Let's begin with a phenylalanine. It sits on a strand of our target, a ubiquitin-like domain-containing protein from Bacillota, beside a helix bearing both hydrophobic and acidic side chains.

Here is the target: MNEKMSINIEIPGINTTHNFLVPSDMSVSKITVLVLQTLMEEYPDAQGSKNENHMLIQESTGKALVQNCGLKQLGIVNGETLLLV

And here is our starting nanobody: DVQLVESGGGLVQAGGSLRVSCAASGRTDSLVVMGWFRQAPGKEREFVAAIVLDDGKTYYADSVKGRFTISRDSAKNTVYLQMNSLKPEDTAVYYCAASLIFRSVSGYNEKGYHYWGQGTQVTVSS

Every structure and binding effect you'll meet is computed; none is measured in a laboratory. Numbering runs sequentially along each chain.

That phenylalanine is the target's F20, and the nanobody's CDR3 loop covers it and the helix, while CDR1 and CDR2 meet the target's N-terminal end. Each round makes substitutions in the incumbent, our best nanobody so far.

## Round 1: L31I, I101Y, R103P

Together, L31I, I101Y and R103P seem to diminish predicted affinity sharply. In CDR3, I101 nestles among target F20, V22, M26, L34 and V35, and R103 forms a salt bridge with target E42. CDR1's L31 only grazes target K4. Tyrosine may crowd the hydrophobic patch, or proline distort the loop, but no reliable pose emerges to tell us. We keep the starting design.

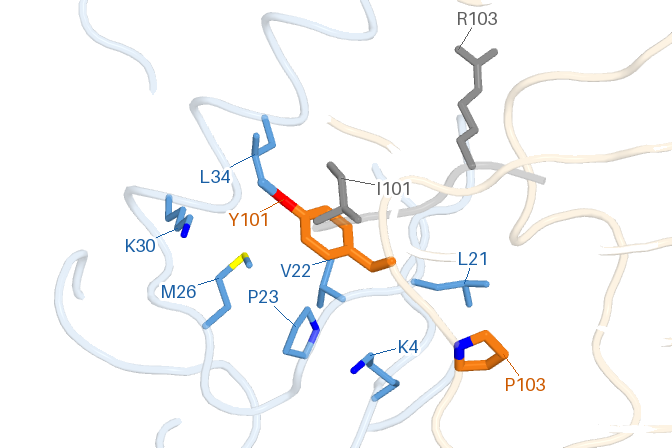
I101Y and R103P, with old side chains gray, new ones orange, and target residues including V22, M26 and L34 blue. Only one of the repeated predictions is pictured each time, with dashes for its possible hydrogen bonds; the text follows the consensus of the predictions, so the two can differ.

## Round 2: K111R

Our model suggests that K111R hardly affects recognition of the target. Either side chain at this CDR3 position lies against target E41 and pairs with its charge. The incumbent stays.

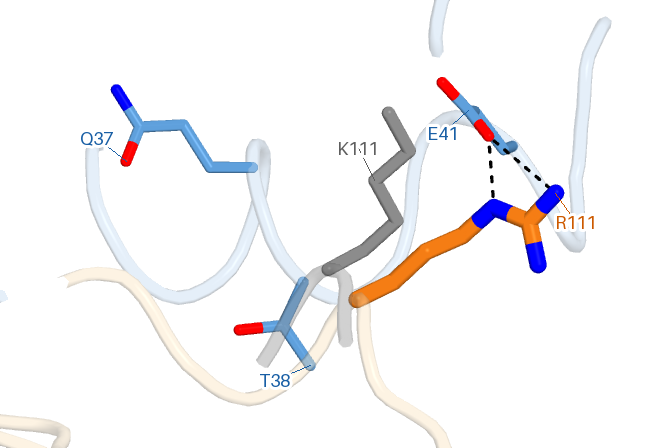
K111R with target Q37, T38 and E41.

## Round 3: L31F

Introduce L31F and you get essentially no shift in predicted binding. The ring, like the leucine, merely brushes target K4, so its extra surface apparently goes unused. Our R103 picks up a contact with target T38, but we keep leucine.

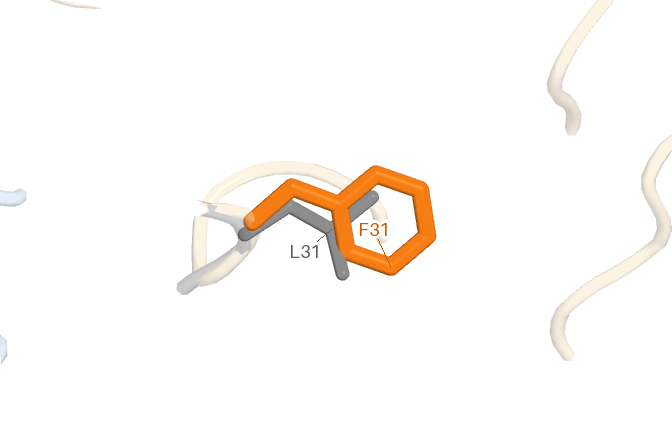
L31F, with no target residue near enough to draw.

## Round 4: R103M, H114N

R103M with H114N seems to leave predicted affinity intact. Methionine gives up arginine's hydrogen bond to target H18 and salt bridge to E42, but still lies against target H18, F20 and L39, and adds T38. Later in CDR3, asparagine loses most of histidine's contact with target L34. Those interactions may be dispensable, or offset by the new packing. Neither substitution is kept.

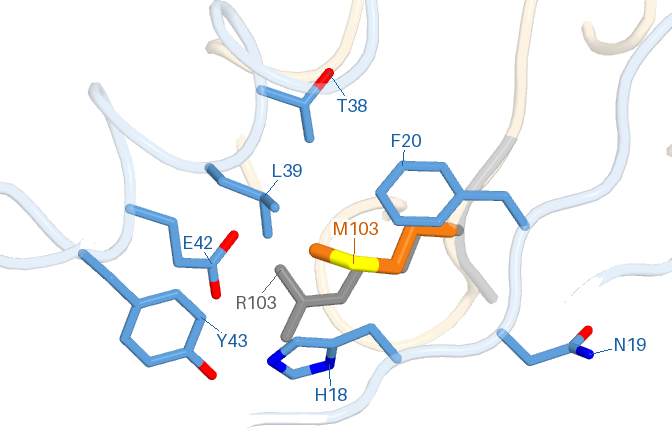
R103M with target H18, F20, T38, L39 and E42.

## Round 5: D54Y, R103M

Our model suggests that D54Y with R103M hinders recognition, so we discard the pair. Tyrosine cannot reproduce the salt bridge between CDR2's D54 and target K4. Since R103M was tolerated a moment ago, suspicion falls on D54Y, though we have neither a separate test nor a trustworthy pose.

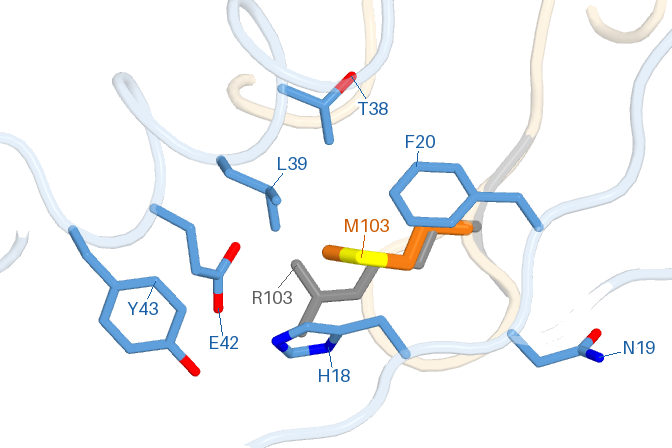
R103M amid target H18, F20, L39 and E42.

## Round 6: S30P, F102Q

Introduce S30P and F102Q, and predicted binding declines. In the incumbent, CDR1's S30 hydrogen-bonds to target N2, and CDR3's F102 pairs backbone to backbone with target L21. Proline removes a hydroxyl, and glutamine may support that pairing less well. The variant cannot be placed with confidence, and we drop it.

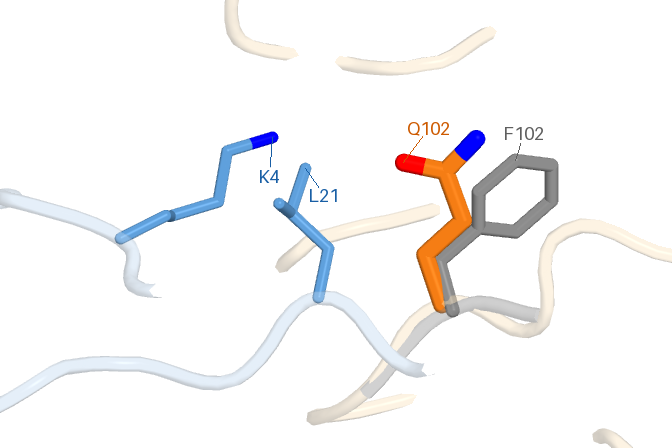
F102Q with target K4 and L21.

## Round 7: L100R, F102Y, G112F

L100R, F102Y and G112F, all in CDR3, together seem to diminish predicted affinity. We put a charge where L100 rests on target L34, a hydroxyl on the residue paired with target L21, and a ring where G112 skims target T38. Without a dependable pose, any could be responsible. The starting design stands.

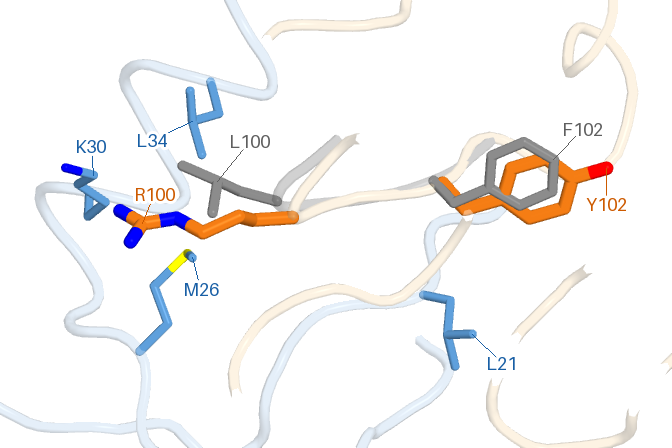
L100R and F102Y with target L21, M26, K30 and L34.

## Round 8: R103S, G112L

Our model suggests that R103S with G112L greatly enhances recognition. Serine surrenders arginine's bonds to target H18 and E42, but stays against F20 and hydrogen-bonds to the target backbone at N19. Leucine settles onto target T38, which glycine scarcely reached. Meanwhile, our L100 gains contact with target M26, and our N109 bonds to the backbone of target T38.

Perhaps shrinking one side chain and enlarging another seats the loop better; we can't divide the credit. This pair gives us a new incumbent.

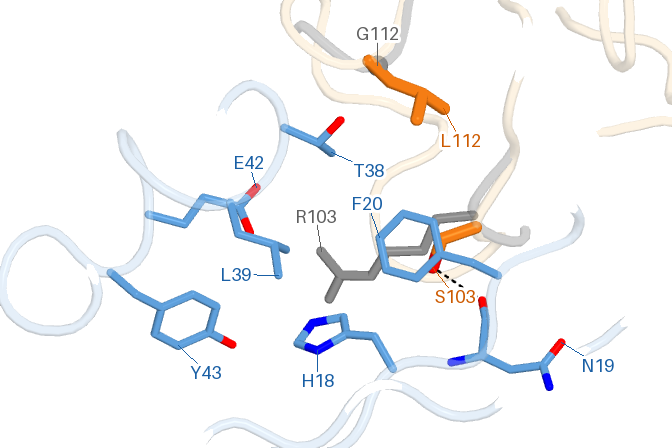
R103S and G112L with target N19, F20, T38 and E42.

## Round 9: S103L, V105I, K111R

Introduce S103L, V105I and K111R, and what you get is a steep decline in predicted binding. Yet contacts are added: leucine reaches target H18 and T38, isoleucine presses on H18 where valine grazed it, and arginine forms a salt bridge with target E41. What disappears is the hydrogen bonding to the target backbone at N19 and T38, along with our L100's contact with target M26. Those may matter more. We keep the incumbent.

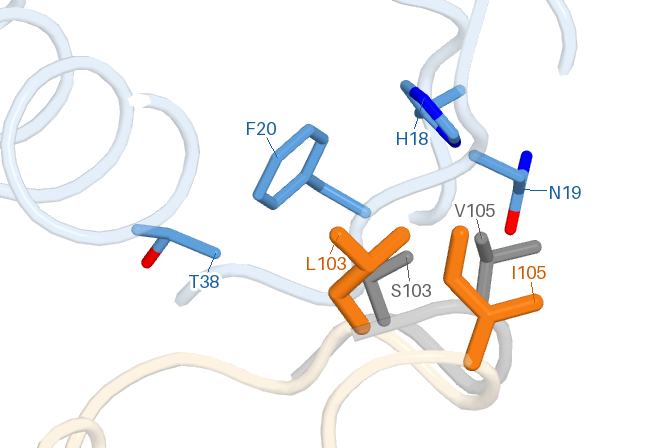
S103L and V105I with target H18, N19, F20 and T38.

## Round 10: S30D

S30D seems to enhance predicted affinity. In this incumbent, S30 only brushes target M1, K4 and P23. Aspartate hydrogen-bonds to target N2 and rests on P23, while our D29 pairs backbones with N2 and our L53 reaches target M1. That firmer seating apparently outweighs the nearby negative charge of target D25. We carry S30D forward.

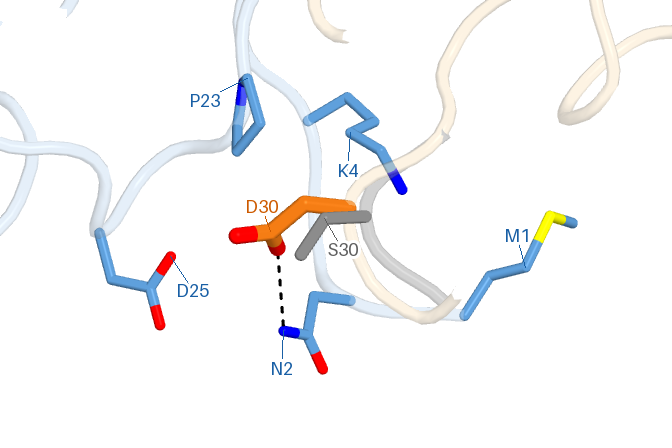
S30D with target N2, P23 and D25.

## Round 11: F102M, S104A

Our model suggests that F102M with S104A hinders recognition. Locally, little explains it: methionine keeps the backbone bond to target L21, and alanine, like serine, hardly meets target N19. But our S103, between them, loses its bond to N19, and our L100 leaves target M26, hinting that the loop shifts. We keep neither substitution.

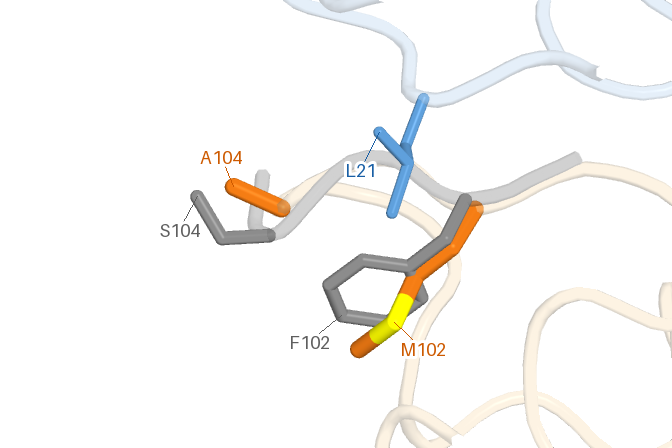
F102M and S104A with target L21.

## Round 12: D29Q, D54L

Introduce D29Q and D54L, and you get weaker predicted binding. Glutamine trades backbone pairing with target N2 for packing there and a backbone hydrogen bond to target K4. Leucine loses the K4 salt bridge and finds no stable replacement. Both variants lacking D54 have fared worse, which suggests its charge matters, although neither isolates it. The incumbent holds.

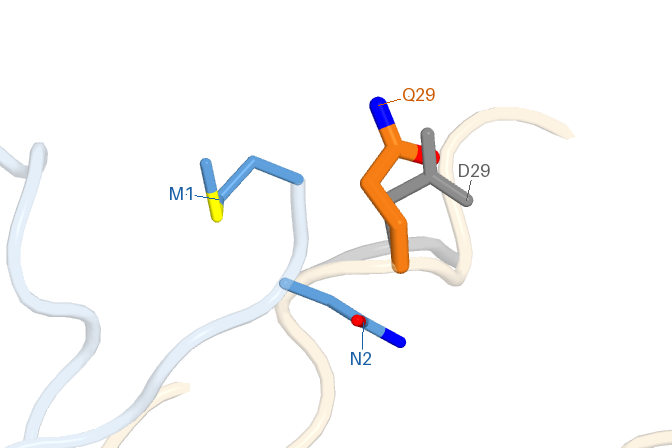
D29Q with target M1 and N2.

## Round 13: K111R

K111R, on the current incumbent, seems to leave predicted affinity intact. Lysine here just leans on target E41, and arginine adds a salt bridge. Such pairs often gain little when they compete with water, which may apply here. Lysine stays.

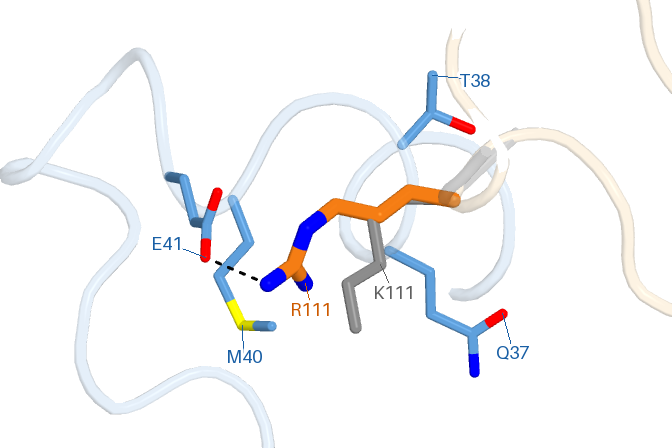
K111R beside target Q37, T38, M40 and E41.

## Round 14: L112F

Our model suggests that L112F severely hinders recognition. The ring keeps leucine's contact with target T38 and adds E41, so the contacts don't explain the loss. A rigid aromatic group may fit this helix poorly, which would also agree with round 7. We retain leucine.

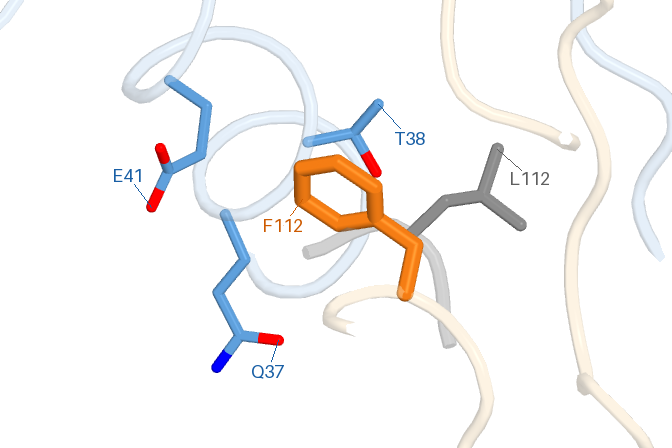
L112F with target Q37, T38 and E41.

## Round 15: D30Y, L31F

Introduce D30Y and L31F, and predicted binding falls. Tyrosine spreads over target N2, P23, D25 and M26, and replaces the charge conflict at D25 with a hydrogen bond. However, aspartate's bond to N2 goes, as does our L53's contact with target M1. F31 remains peripheral and was neutral earlier, so tyrosine is the likelier cause. We drop both.

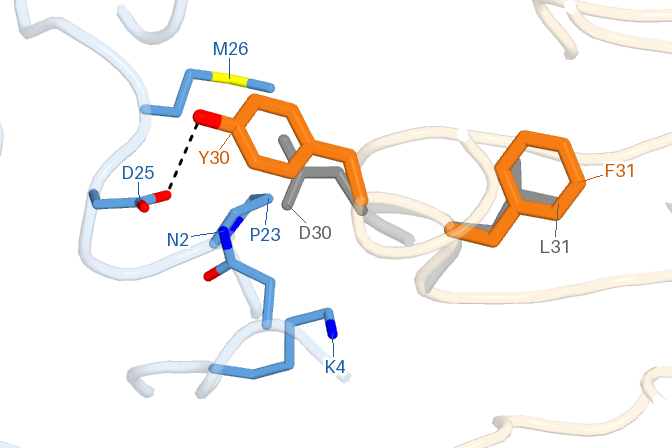
D30Y and L31F with target N2, P23, D25 and M26.

## Round 16: S104Q

S104Q seems to leave predicted affinity much as it is. Both polar side chains only skim target N19, so the added length apparently finds no partner. We stay with serine.

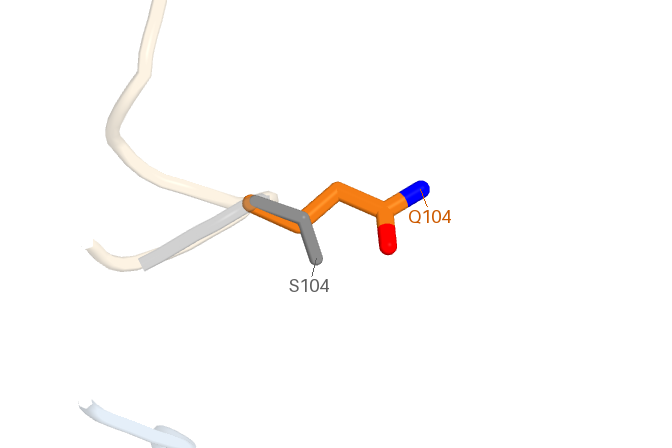
S104Q, with no target residue close enough to show.

## Round 17: I101V, V105S, G107V

Our model suggests that I101V, V105S and G107V together enhance recognition. The shorter V101 loses target V35 but still covers F20, V22 and L34. S105 turns a glancing contact with target H18 into a hydrogen bond. Position 107 has no persistent target contact either way, so any effect is probably through CDR3's shape. Our F102 also gains packing against target L21, and our K111 against target T38. We keep all three, with the credit undivided.

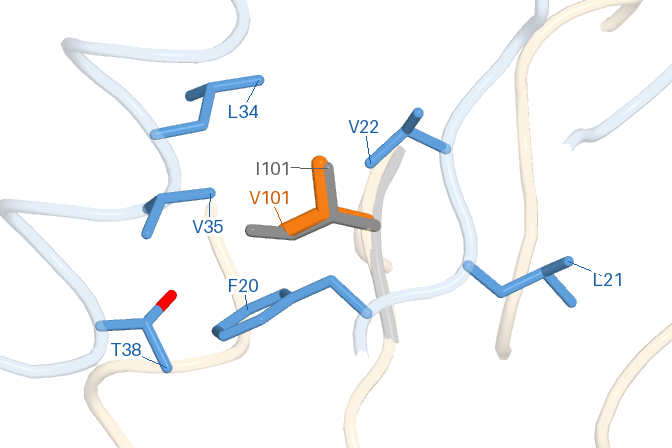
I101V with target F20, V22, L34 and V35.

## What this target wants

Our best design carries S30D, I101V, R103S, V105S, G107V and G112L, and is predicted to bind far better than the start, with a confidently modelled interface.

Here it is: DVQLVESGGGLVQAGGSLRVSCAASGRTDDLVVMGWFRQAPGKEREFVAAIVLDDGKTYYADSVKGRFTISRDSAKNTVYLQMNSLKPEDTAVYYCAASLVFSSSSVYNEKLYHYWGQGTQVTVSS

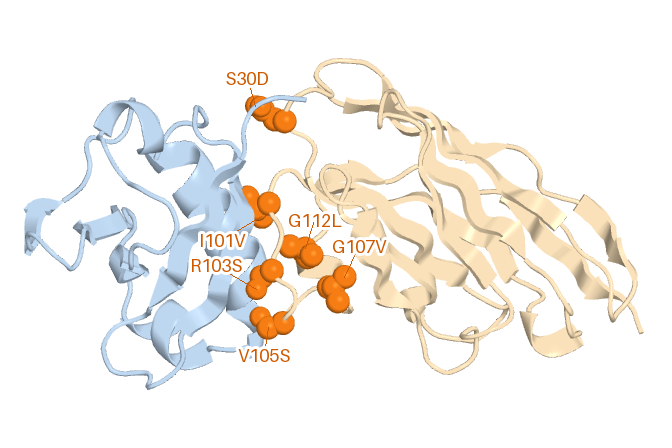
The final complex, with the target pale blue, the nanobody pale orange, and side chains changed from the start as orange spheres.

So what do the predictions favor? At the center, they favor aliphatic side chains at nanobody positions 100 and 101, covering target F20, V22, M26 and L34, with our F102 pairing along target L21. Next come small hydrogen-bonding residues: serines at 103 and 105, facing target N19 and H18. Against the target's helix, they favor leucine at 112 on T38, and accept lysine or arginine at 111 beside E41. At the target's N-terminal end, they favor aspartate at 30 for N2 and, probably, at 54 for K4.

They argue most clearly against phenylalanine at 112. With less certainty, because substitutions came together, they discourage proline or leucine at 103, tyrosine at 101, proline or tyrosine at 30, and replacing D54 or F102. And be wary of adding bulk just to make contacts: here, several variants that reach more of the target are predicted to bind it less well.